# Mutating a minibinder against a Pedobacter peptidoglycan-binding protein

The target is a peptidoglycan-binding protein from Pedobacter, or possibly one domain of it.

Target sequence: MGANKGWFWAVCIVCVCGGSGYSSSIVDYNKKNEYERIIEIARKEIGVREATNRNDGQRVEGYLGYVGFKKGAPYCAAFLSWCFGQAGYSQPRTAWSPALFPASRLVKEPLPGIVYGLYYAGLGRIGHCGLVENVRNDWVYGAEGNTNEAGGREGQGVYRKIRHKRTIHVYSDWVR

Starting binder sequence: MTLEELREELRSAKTPKELKEFYSRQISKLDASGDSEAFKAFVYMFFTEQDKWLEKNFPGKYALAYMYLSD

Computed backbone of the complex, before any changes:
């Protein structure tokens, strides 16, 4: 599928004449484009920085406003919610990172466009999250809000992070 | 208002919407005051207490529907 949203006048007739196996392939292809769209939205936000390192600044407050919070709140889940919202999804829409991982959405493997969660023992729950951009061997490349380059104690913006699969607790799929 | 008095007010909230409204009111006051230390102390207290409030009122750790619906 090309970038031409408003047409496929000749091609669409041929593509919809599928048997059972062909229908599955068409659905899978369309979902691949949905995952890629969400990744592209998140990727464009990499480099957003907080204004005064208090979970603030125009873009950060935009993520928070989408989930009904003012500046200051942790925004890792708000960031992901905002990315899905920009892609036209009504869910997920939450400021609370554990809510990104309901049983009905859990998947076993990181793939591009899958959401991942980090367990924080001090909180006794998922305390951080990101969006898988790509996976290379045992390493997940993700886009994360409310984090930093070098792993300091406070988040500073939206960053690309590289995390070993062993450090990731859970995955969820919000496209399907 | 002391931090302990704010904690007590937080605990009196009945719905996710009331909890979010409480946060918004206090953050607006603290932002306007320019007191960055008080701002950060309130944020830390609120989200620590929010976990307790959610567990008490929406056990099972997946309160997505309630928080989503309240906004």
């Amino acid at each position: 599928m090309g970038a031409n949203k408003g047409w496929f006048w000749a091609v669409c007739i041929v593509c919809v004449c599928g048997g059972s196996g062909y229908s599955s392939s068409i659905v899978d292809y369309n979902k691949k484009n949905e995952y890629e769209r969400i990744i592209e939205i998140a990727r464009k936000e990499i480099g957003v920085r907080e204004a005064t390192n208090r979970n603030d600044g125009q873009r950060v407050e935009g993520y928070l406003g989408y989930v009904g919070f003012k500046k200051g709140a942790p925004y890792c889940a708000a960031f992901l919610s905002w990315c899905f919202g920009q892609a036209g999804y009504s869910q997920p829409r939450t400021a609370w990172s554990p809510a990104l991982f309901p049983a009905s959405r859990l998947v076993k493997e990181p793939l591009p466009g899958i959401v991942y969660g980090l367990y924080y023992a001090g909180l006794g729950r998922i305390g951080h999250c990101g969006l898988v951009e790509n996976v290379r061997n045992d390493w997940v490349y993700g886009a994360e809000g409310n984090t930093n380059e070098a792993g300091g104690r406070e988040g500073q913006g939206v960053y690309r992070k590289i995390r070993h699969k062993r450090t990731i607790h859970v995955y969820s799929d919000w496209v399907r | 208002m002391t931090l302990e008095e704010l904690r007590e007010e937080l605990r009196s909230a009945k719905t996710p919407k009331e909890l979010k409204e409480f946060y918004s009111r206090q953050i607006s006051k603290l932002d306007a005051s320019g007191d960055s230390e008080a701002f950060k102390a309130f944020v830390y207290m609120f989200f620590t207490e929010q976990d307790k409030w959610l567990e008490k009122n929406f056990p099972g750790k997946y309160a997505l529907a309630y928080m989503y619906l309240s906004d």

Every structure here is computed, and every statement about binding is a prediction rather than a measurement.

## Step 1: F46L

Taken alone, the F46L variant is predicted to bind far less tightly than the starting binder, our first parent sequence. F46, in helix 3, only grazes the target's F69, and with leucine there the complex has no reliable pose. So slight a contact does not explain so large a loss. We keep F46.

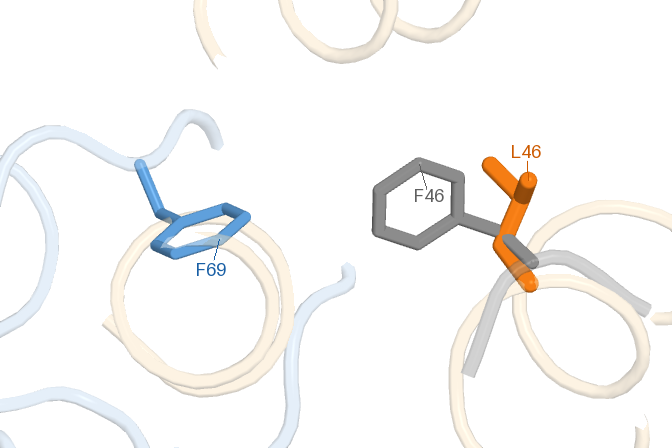
F46L laid onto the parent's pose near target F69, with the old side chain in gray, the new one in orange and target residues in blue. The close-ups each come from a single predicted structure, whose polar contacts are dashed; the text follows the consensus of the predictions, so the two can differ.

## Step 2: A63D

Adding A63D to the binder should make binding no different. Alanine in helix 4 rests against the target's W96. Aspartate gives up that contact, while the binder's S70 gains a hydrogen bond to the backbone of target R93. The two changes may offset each other, and A63 stays.

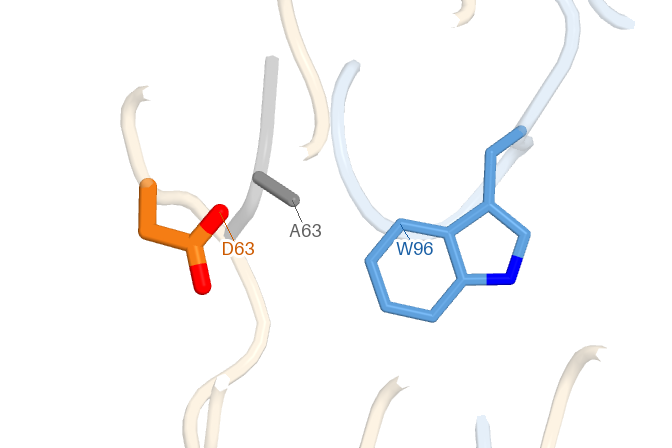
A63D and the target's W96.

## Step 3: V43N

The V43N variant probably binds much worse, according to the prediction. V43, in helix 3, lies against the target's G72, and the asparagine variant finds no dependable pose. Glycine lets a neighbor come right up to the backbone, and a polar amide may be costly to bury in such close quarters. The valine remains.

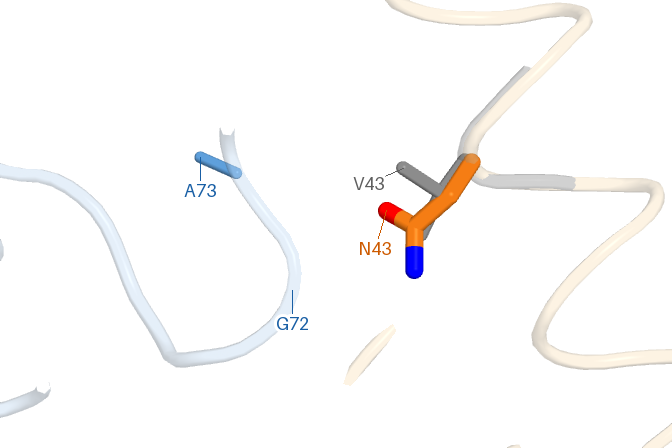
V43N overlaid on the parent's pose, with target G72 and A73.

## Step 4: S24N

S24N appears to boost predicted binding greatly. Serine in helix 2 simply leans on the target's K70. Asparagine hydrogen-bonds to the backbone at target G68 and K70 and packs against F69 and K70. The pose moves, and the binder's Y23 lets go of K70. I read the gain as the longer amide reaching loop backbone groups that serine leaves unused. This variant becomes the parent sequence.

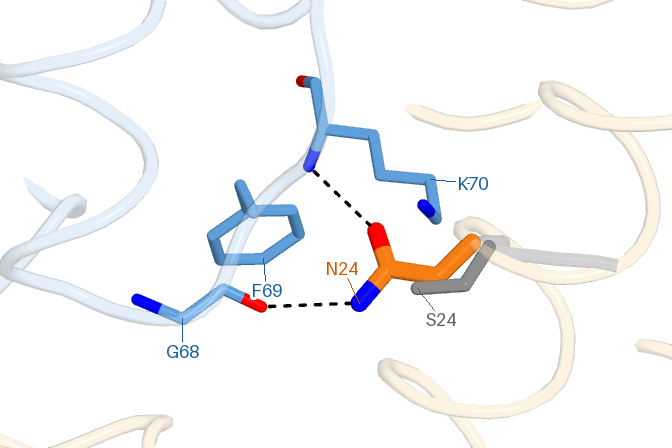
S24N beside target G68, F69 and K70.

## Step 5: K20E, Y62W and Y68D

Together, K20E, Y62W and Y68D may well leave the binder less tightly bound than the parent sequence in the prediction. In helix 2, glutamate keeps the packing on target G68 and F69 but loses lysine's hydrogen bond to the V67 backbone. In helix 4, tryptophan touches target W96 and R125 just as tyrosine does. In the binder's C-terminal loop, aspartate drops tyrosine's contact with target Q91. The pose also shifts, and no single mutation can be blamed. None is kept.

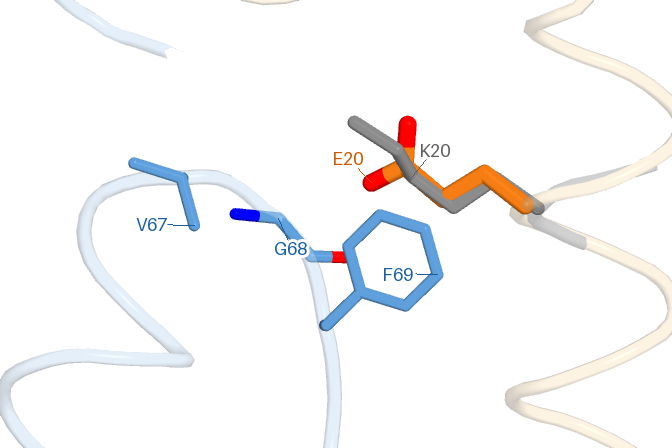
K20E with target V67, G68 and F69.

## Step 6: N24R

Adding N24R should make predicted binding much weaker. Both of asparagine's backbone hydrogen bonds disappear, as does its contact with target F69, and the binder repositions. Arginine still touches the target's K70, but brings one positive charge close to another. Lost bonds and repulsion plausibly both contribute, so N24 stays.

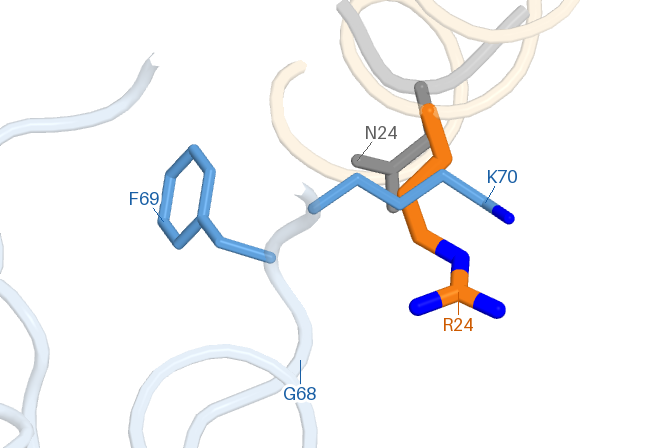
N24R next to target G68, F69 and K70.

## Step 7: F46M and Y62E

The variant with F46M and Y62E is expected to bind about equally well. Methionine loses the binder's faint touch on target F69, glutamate keeps target W96 but leaves R125, and the pose shifts. Position 46 therefore need not be aromatic, at least in this setting. Flexible methionine may fit where branched leucine does not, though the contacts cannot tell us. The parent sequence is unchanged.

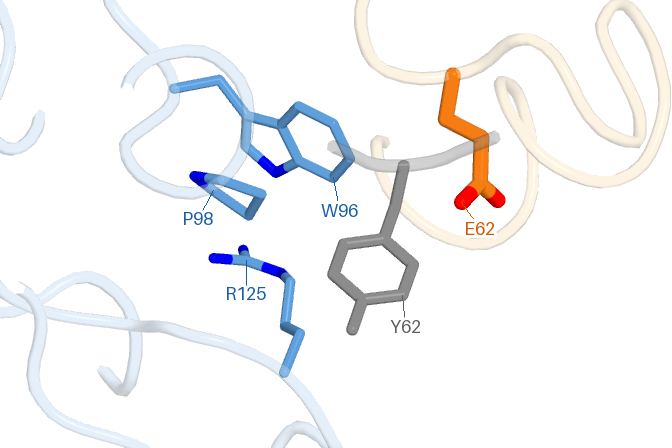
Y62E with target W96, P98 and R125.

## Step 8: K20V and Y68Q

In the modelling, K20V and Y68Q together appear to boost binding. Valine retains only the packing on target F69, giving up G68 and the hydrogen bond to V67. Glutamine loses tyrosine's contact with target Q91 and finds no consistent partner. With interactions only being lost, the contacts do not account for the gain, and neither mutation can claim it alone. Both enter the parent sequence.

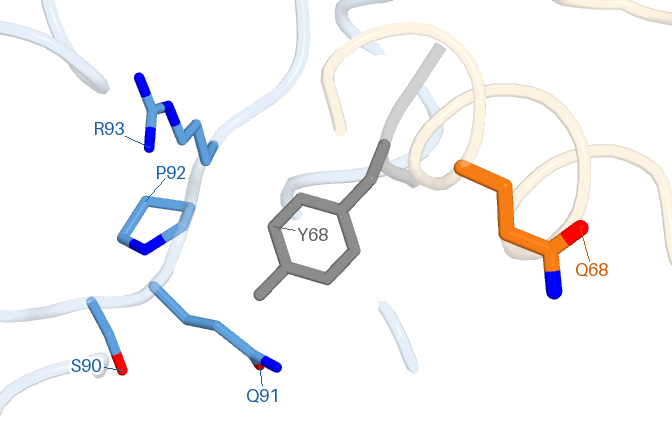
Y68Q near target S90, Q91, P92 and R93.

## Step 9: Y62P and L69V

The variant carrying Y62P and L69V is predicted to bind as tightly as the parent sequence. Proline still packs against the target's W96, which suggests that position 62 is undemanding. At position 69, in the binder's terminal loop, neither leucine nor valine holds a persistent contact. The pair is not carried forward.

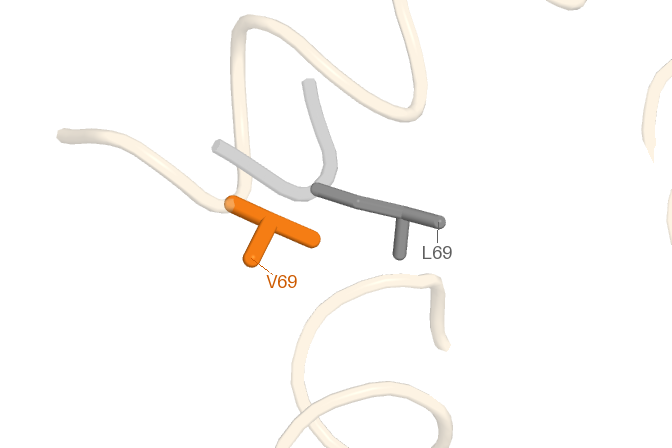
L69V, with no target residue near enough to draw.

## Step 10: N24K, D31N and K40L

Adding N24K, D31N and K40L should make computed binding far weaker. No trustworthy pose emerges, so we can only look at what is replaced. N24 bonds to the target's loop backbone, D31 in helix 2 forms salt bridges with target R54 and K71, and K40 in helix 3 packs against R54. Putting lysine near the target's K70 while removing an acid looks unfavorable beside so basic a surface, but the three effects cannot be separated. All are discarded.

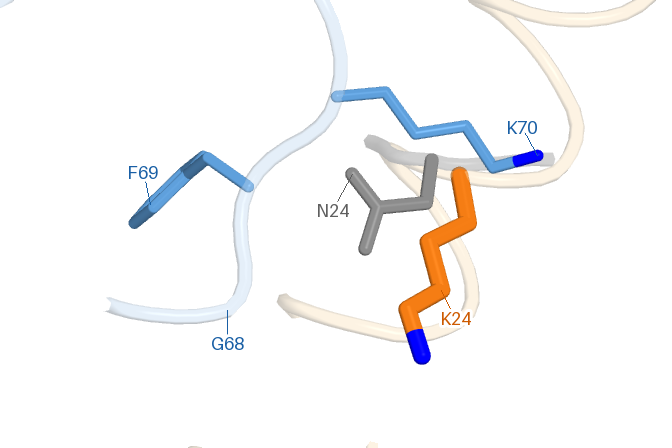
N24K superposed on the parent's pose, with target G68, F69 and K70.

## Step 11: V20R, L54I and L69V

The variant with V20R, L54I and L69V is predicted to bind better. Arginine's long side chain adds target G68 to the contact with F69. Isoleucine, in helix 3, reaches the target's W96, which leucine does not steadily touch. The binder's V69 now packs against target V67 and R93 and makes a backbone-to-backbone hydrogen bond with R93. Elsewhere, binder F46 settles onto target F69, while K40 leaves target R54.

L69V makes none of these contacts in step 9, so its role seems to depend on its company. The credit belongs to the set, and all three join the parent sequence.

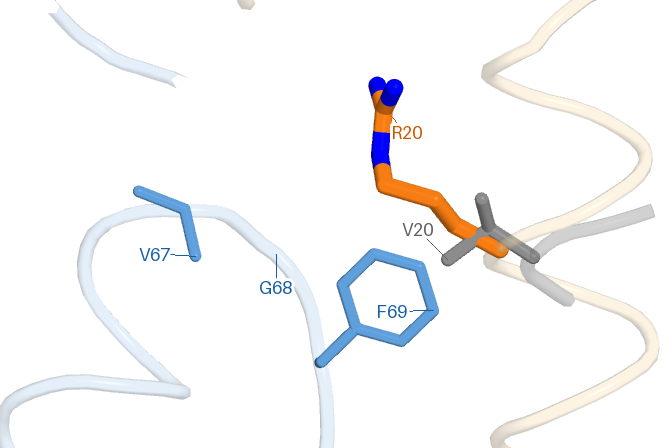
V20R alongside target V67, G68 and F69.

## Step 12: Y44A

Y44A appears to be neutral in the prediction. Neither side chain at this helix 3 position stays in touch with the target, which is probably why the ring can go without penalty. With nothing gained, Y44 remains.

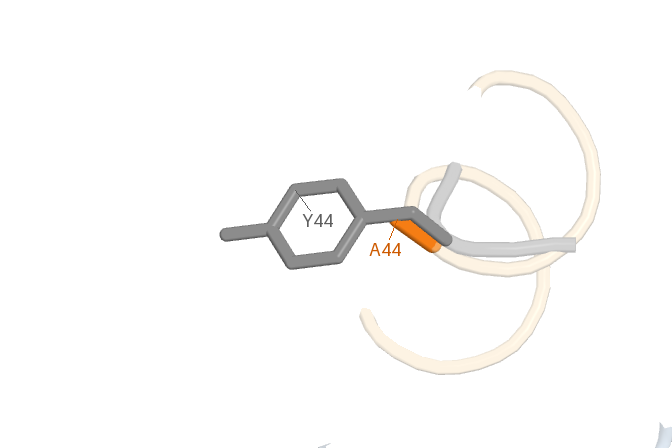
Y44A, with no target residue within drawing range.

## Step 13: I54M and D71W

The variant with I54M and D71W is predicted to bind less tightly than the parent sequence. Methionine only brushes the target's W96, where isoleucine packs against it. At the binder's C-terminus, tryptophan trades aspartate's salt bridge with target R93 for packing on V67, G68 and R93. Binder F46 also loses target F69. The added bulk apparently fails to repay these losses, although either mutation could be responsible. Neither is kept.

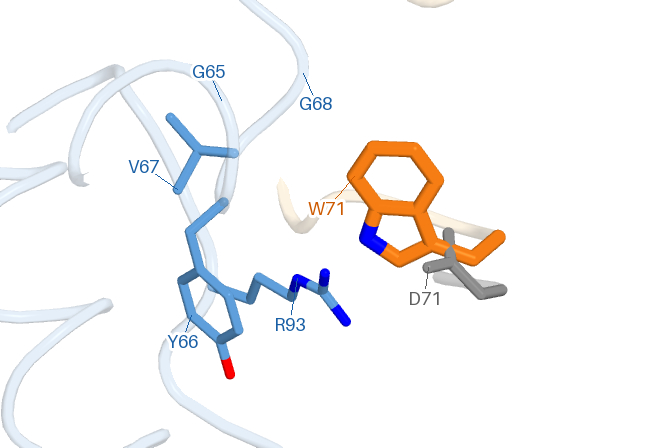
D71W with target G65, Y66, V67, G68 and R93.

## Step 14: V43A and A63N

Adding V43A and A63N should leave predicted binding about the same. Alanine at 43 hardly reaches the target's G72, and asparagine at 63 maintains the contact with target W96. Set beside V43N, this suggests that shrinking position 43 is easier to tolerate than putting an amide there. The parent sequence stands.

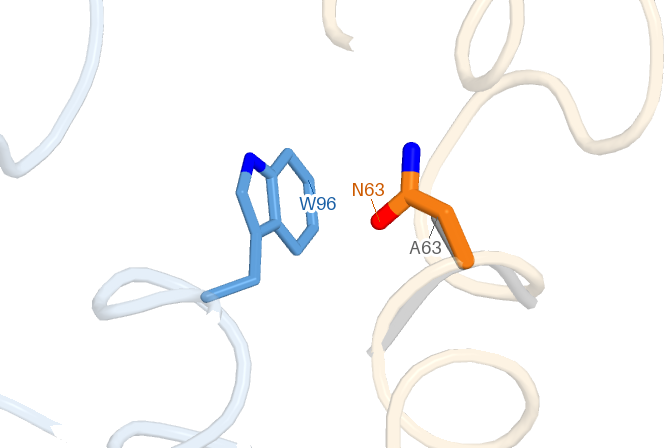
A63N and the target's W96.

## Step 15: Y23H, A63Y and Q68A

The variant with Y23H, A63Y and Q68A is expected to bind much worse. Y23, in helix 2, packs against target F69 and A73 and hydrogen-bonds to the backbone at K71 and A73; the shorter histidine keeps only F69. The binder's Q68, which in the present parent sequence bonds to the backbone of target R93 and A99 and touches T94, becomes an alanine that merely grazes R93.

Tyrosine at 63 spreads from target W96 onto P98 and A99, but binder L64 loses P98 and M67 loses its backbone hydrogen bond to target T94. The many missing hydrogen bonds are a likely cause, though no one mutation is isolated. All three are dropped.

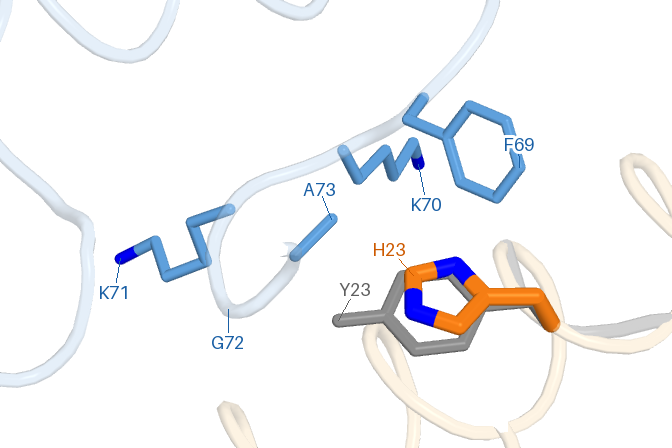
Y23H with target F69, K70, K71, G72 and A73.

## Step 16: S12T

S12T appears neutral for modelled binding. This is a conservative change in helix 1, where neither serine nor threonine has a lasting contact with the target. S12 stays.

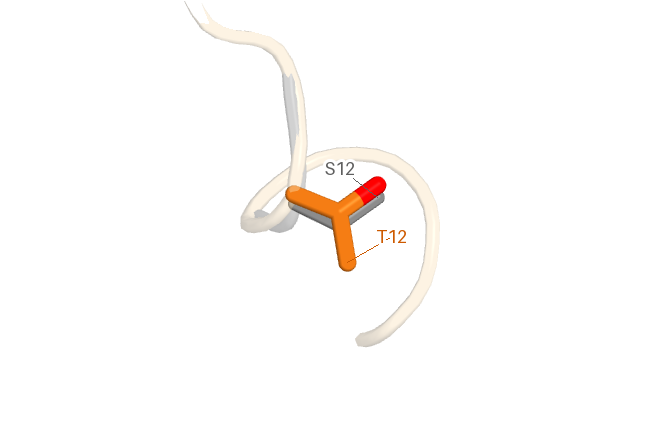
S12T, with no target residue close enough to show.

## Step 17: L64E

Taken alone, the L64E variant is predicted to bind about as tightly as the parent sequence. Leucine in helix 4 rests on target P98, A99 and P102. Glutamate keeps the last two, while binder Q68 slips off target T94. Presumably glutamate's methylene groups supply enough packing and its charge can stay in water. L64 is retained.

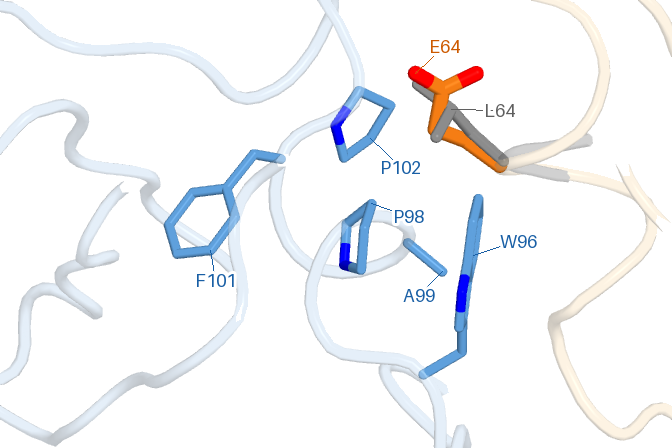
L64E with target W96, P98, A99, F101 and P102.

## Step 18: Q50Y

Adding Q50Y should make no difference to predicted binding. Glutamine in helix 3 just skims the target's F69 and W96, and tyrosine packs against both. That looks attractive, yet brings no evident benefit, and the contacts do not say why. Q50 stays.

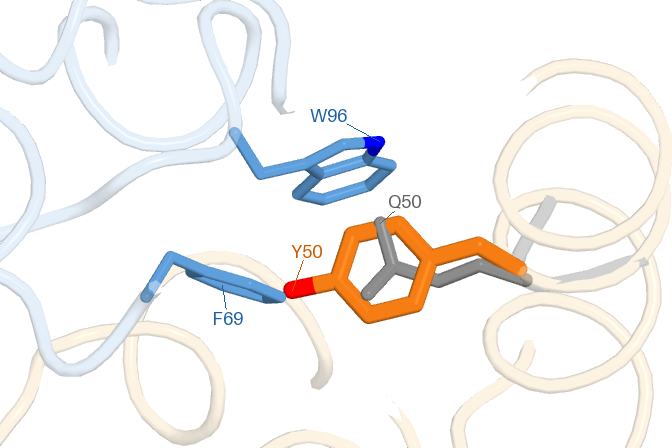
Q50Y with target F69 and W96.

## The final design

The best design overall comes from step 11 and carries K20R, S24N, L54I, Y68Q and L69V. It is predicted to bind far better than the starting binder, with a confidently modelled interface.

Final sequence: MTLEELREELRSAKTPKELREFYNRQISKLDASGDSEAFKAFVYMFFTEQDKWIEKNFPGKYALAYMQVSD

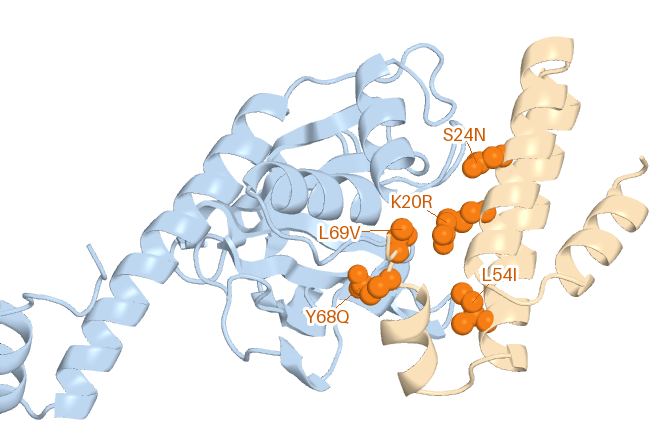
The final complex, with the target in pale blue, the binder in pale orange and side chains that differ from the start as orange spheres.

## What this target wants from a binder

The predictions favor a binder that hydrogen-bonds to the backbone of the target's G68–A73 loop and covers its F69. Asparagine at binder position 24 is the clearest single gain, and Y23 beside it supplies further backbone bonds. R20, F46 and F47 also pack around target F69, while F39 and V43 lie against G72. Position 43 seems to prefer a small, nonpolar side chain.

A second patch centers on the target's W96, contacted by binder I54, A63 and M67. Next to it, the binder's tail bonds to target R93 through the glutamine at 68 and the backbone of V69. Acids at binder positions 31, 51 and 71 pair with target K71, R125 and R93, respectively. These look worth preserving, though none is tested alone.

The predictions argue against a positive charge at binder position 24, asparagine at 43 and leucine at 46 and, less cleanly, against shortening Y23 or Q68. Positions 12, 44, 50, 62, 63 and 64 accept substitutions without predicted gain, and a bigger aromatic contact is not in itself enough to improve modelled binding.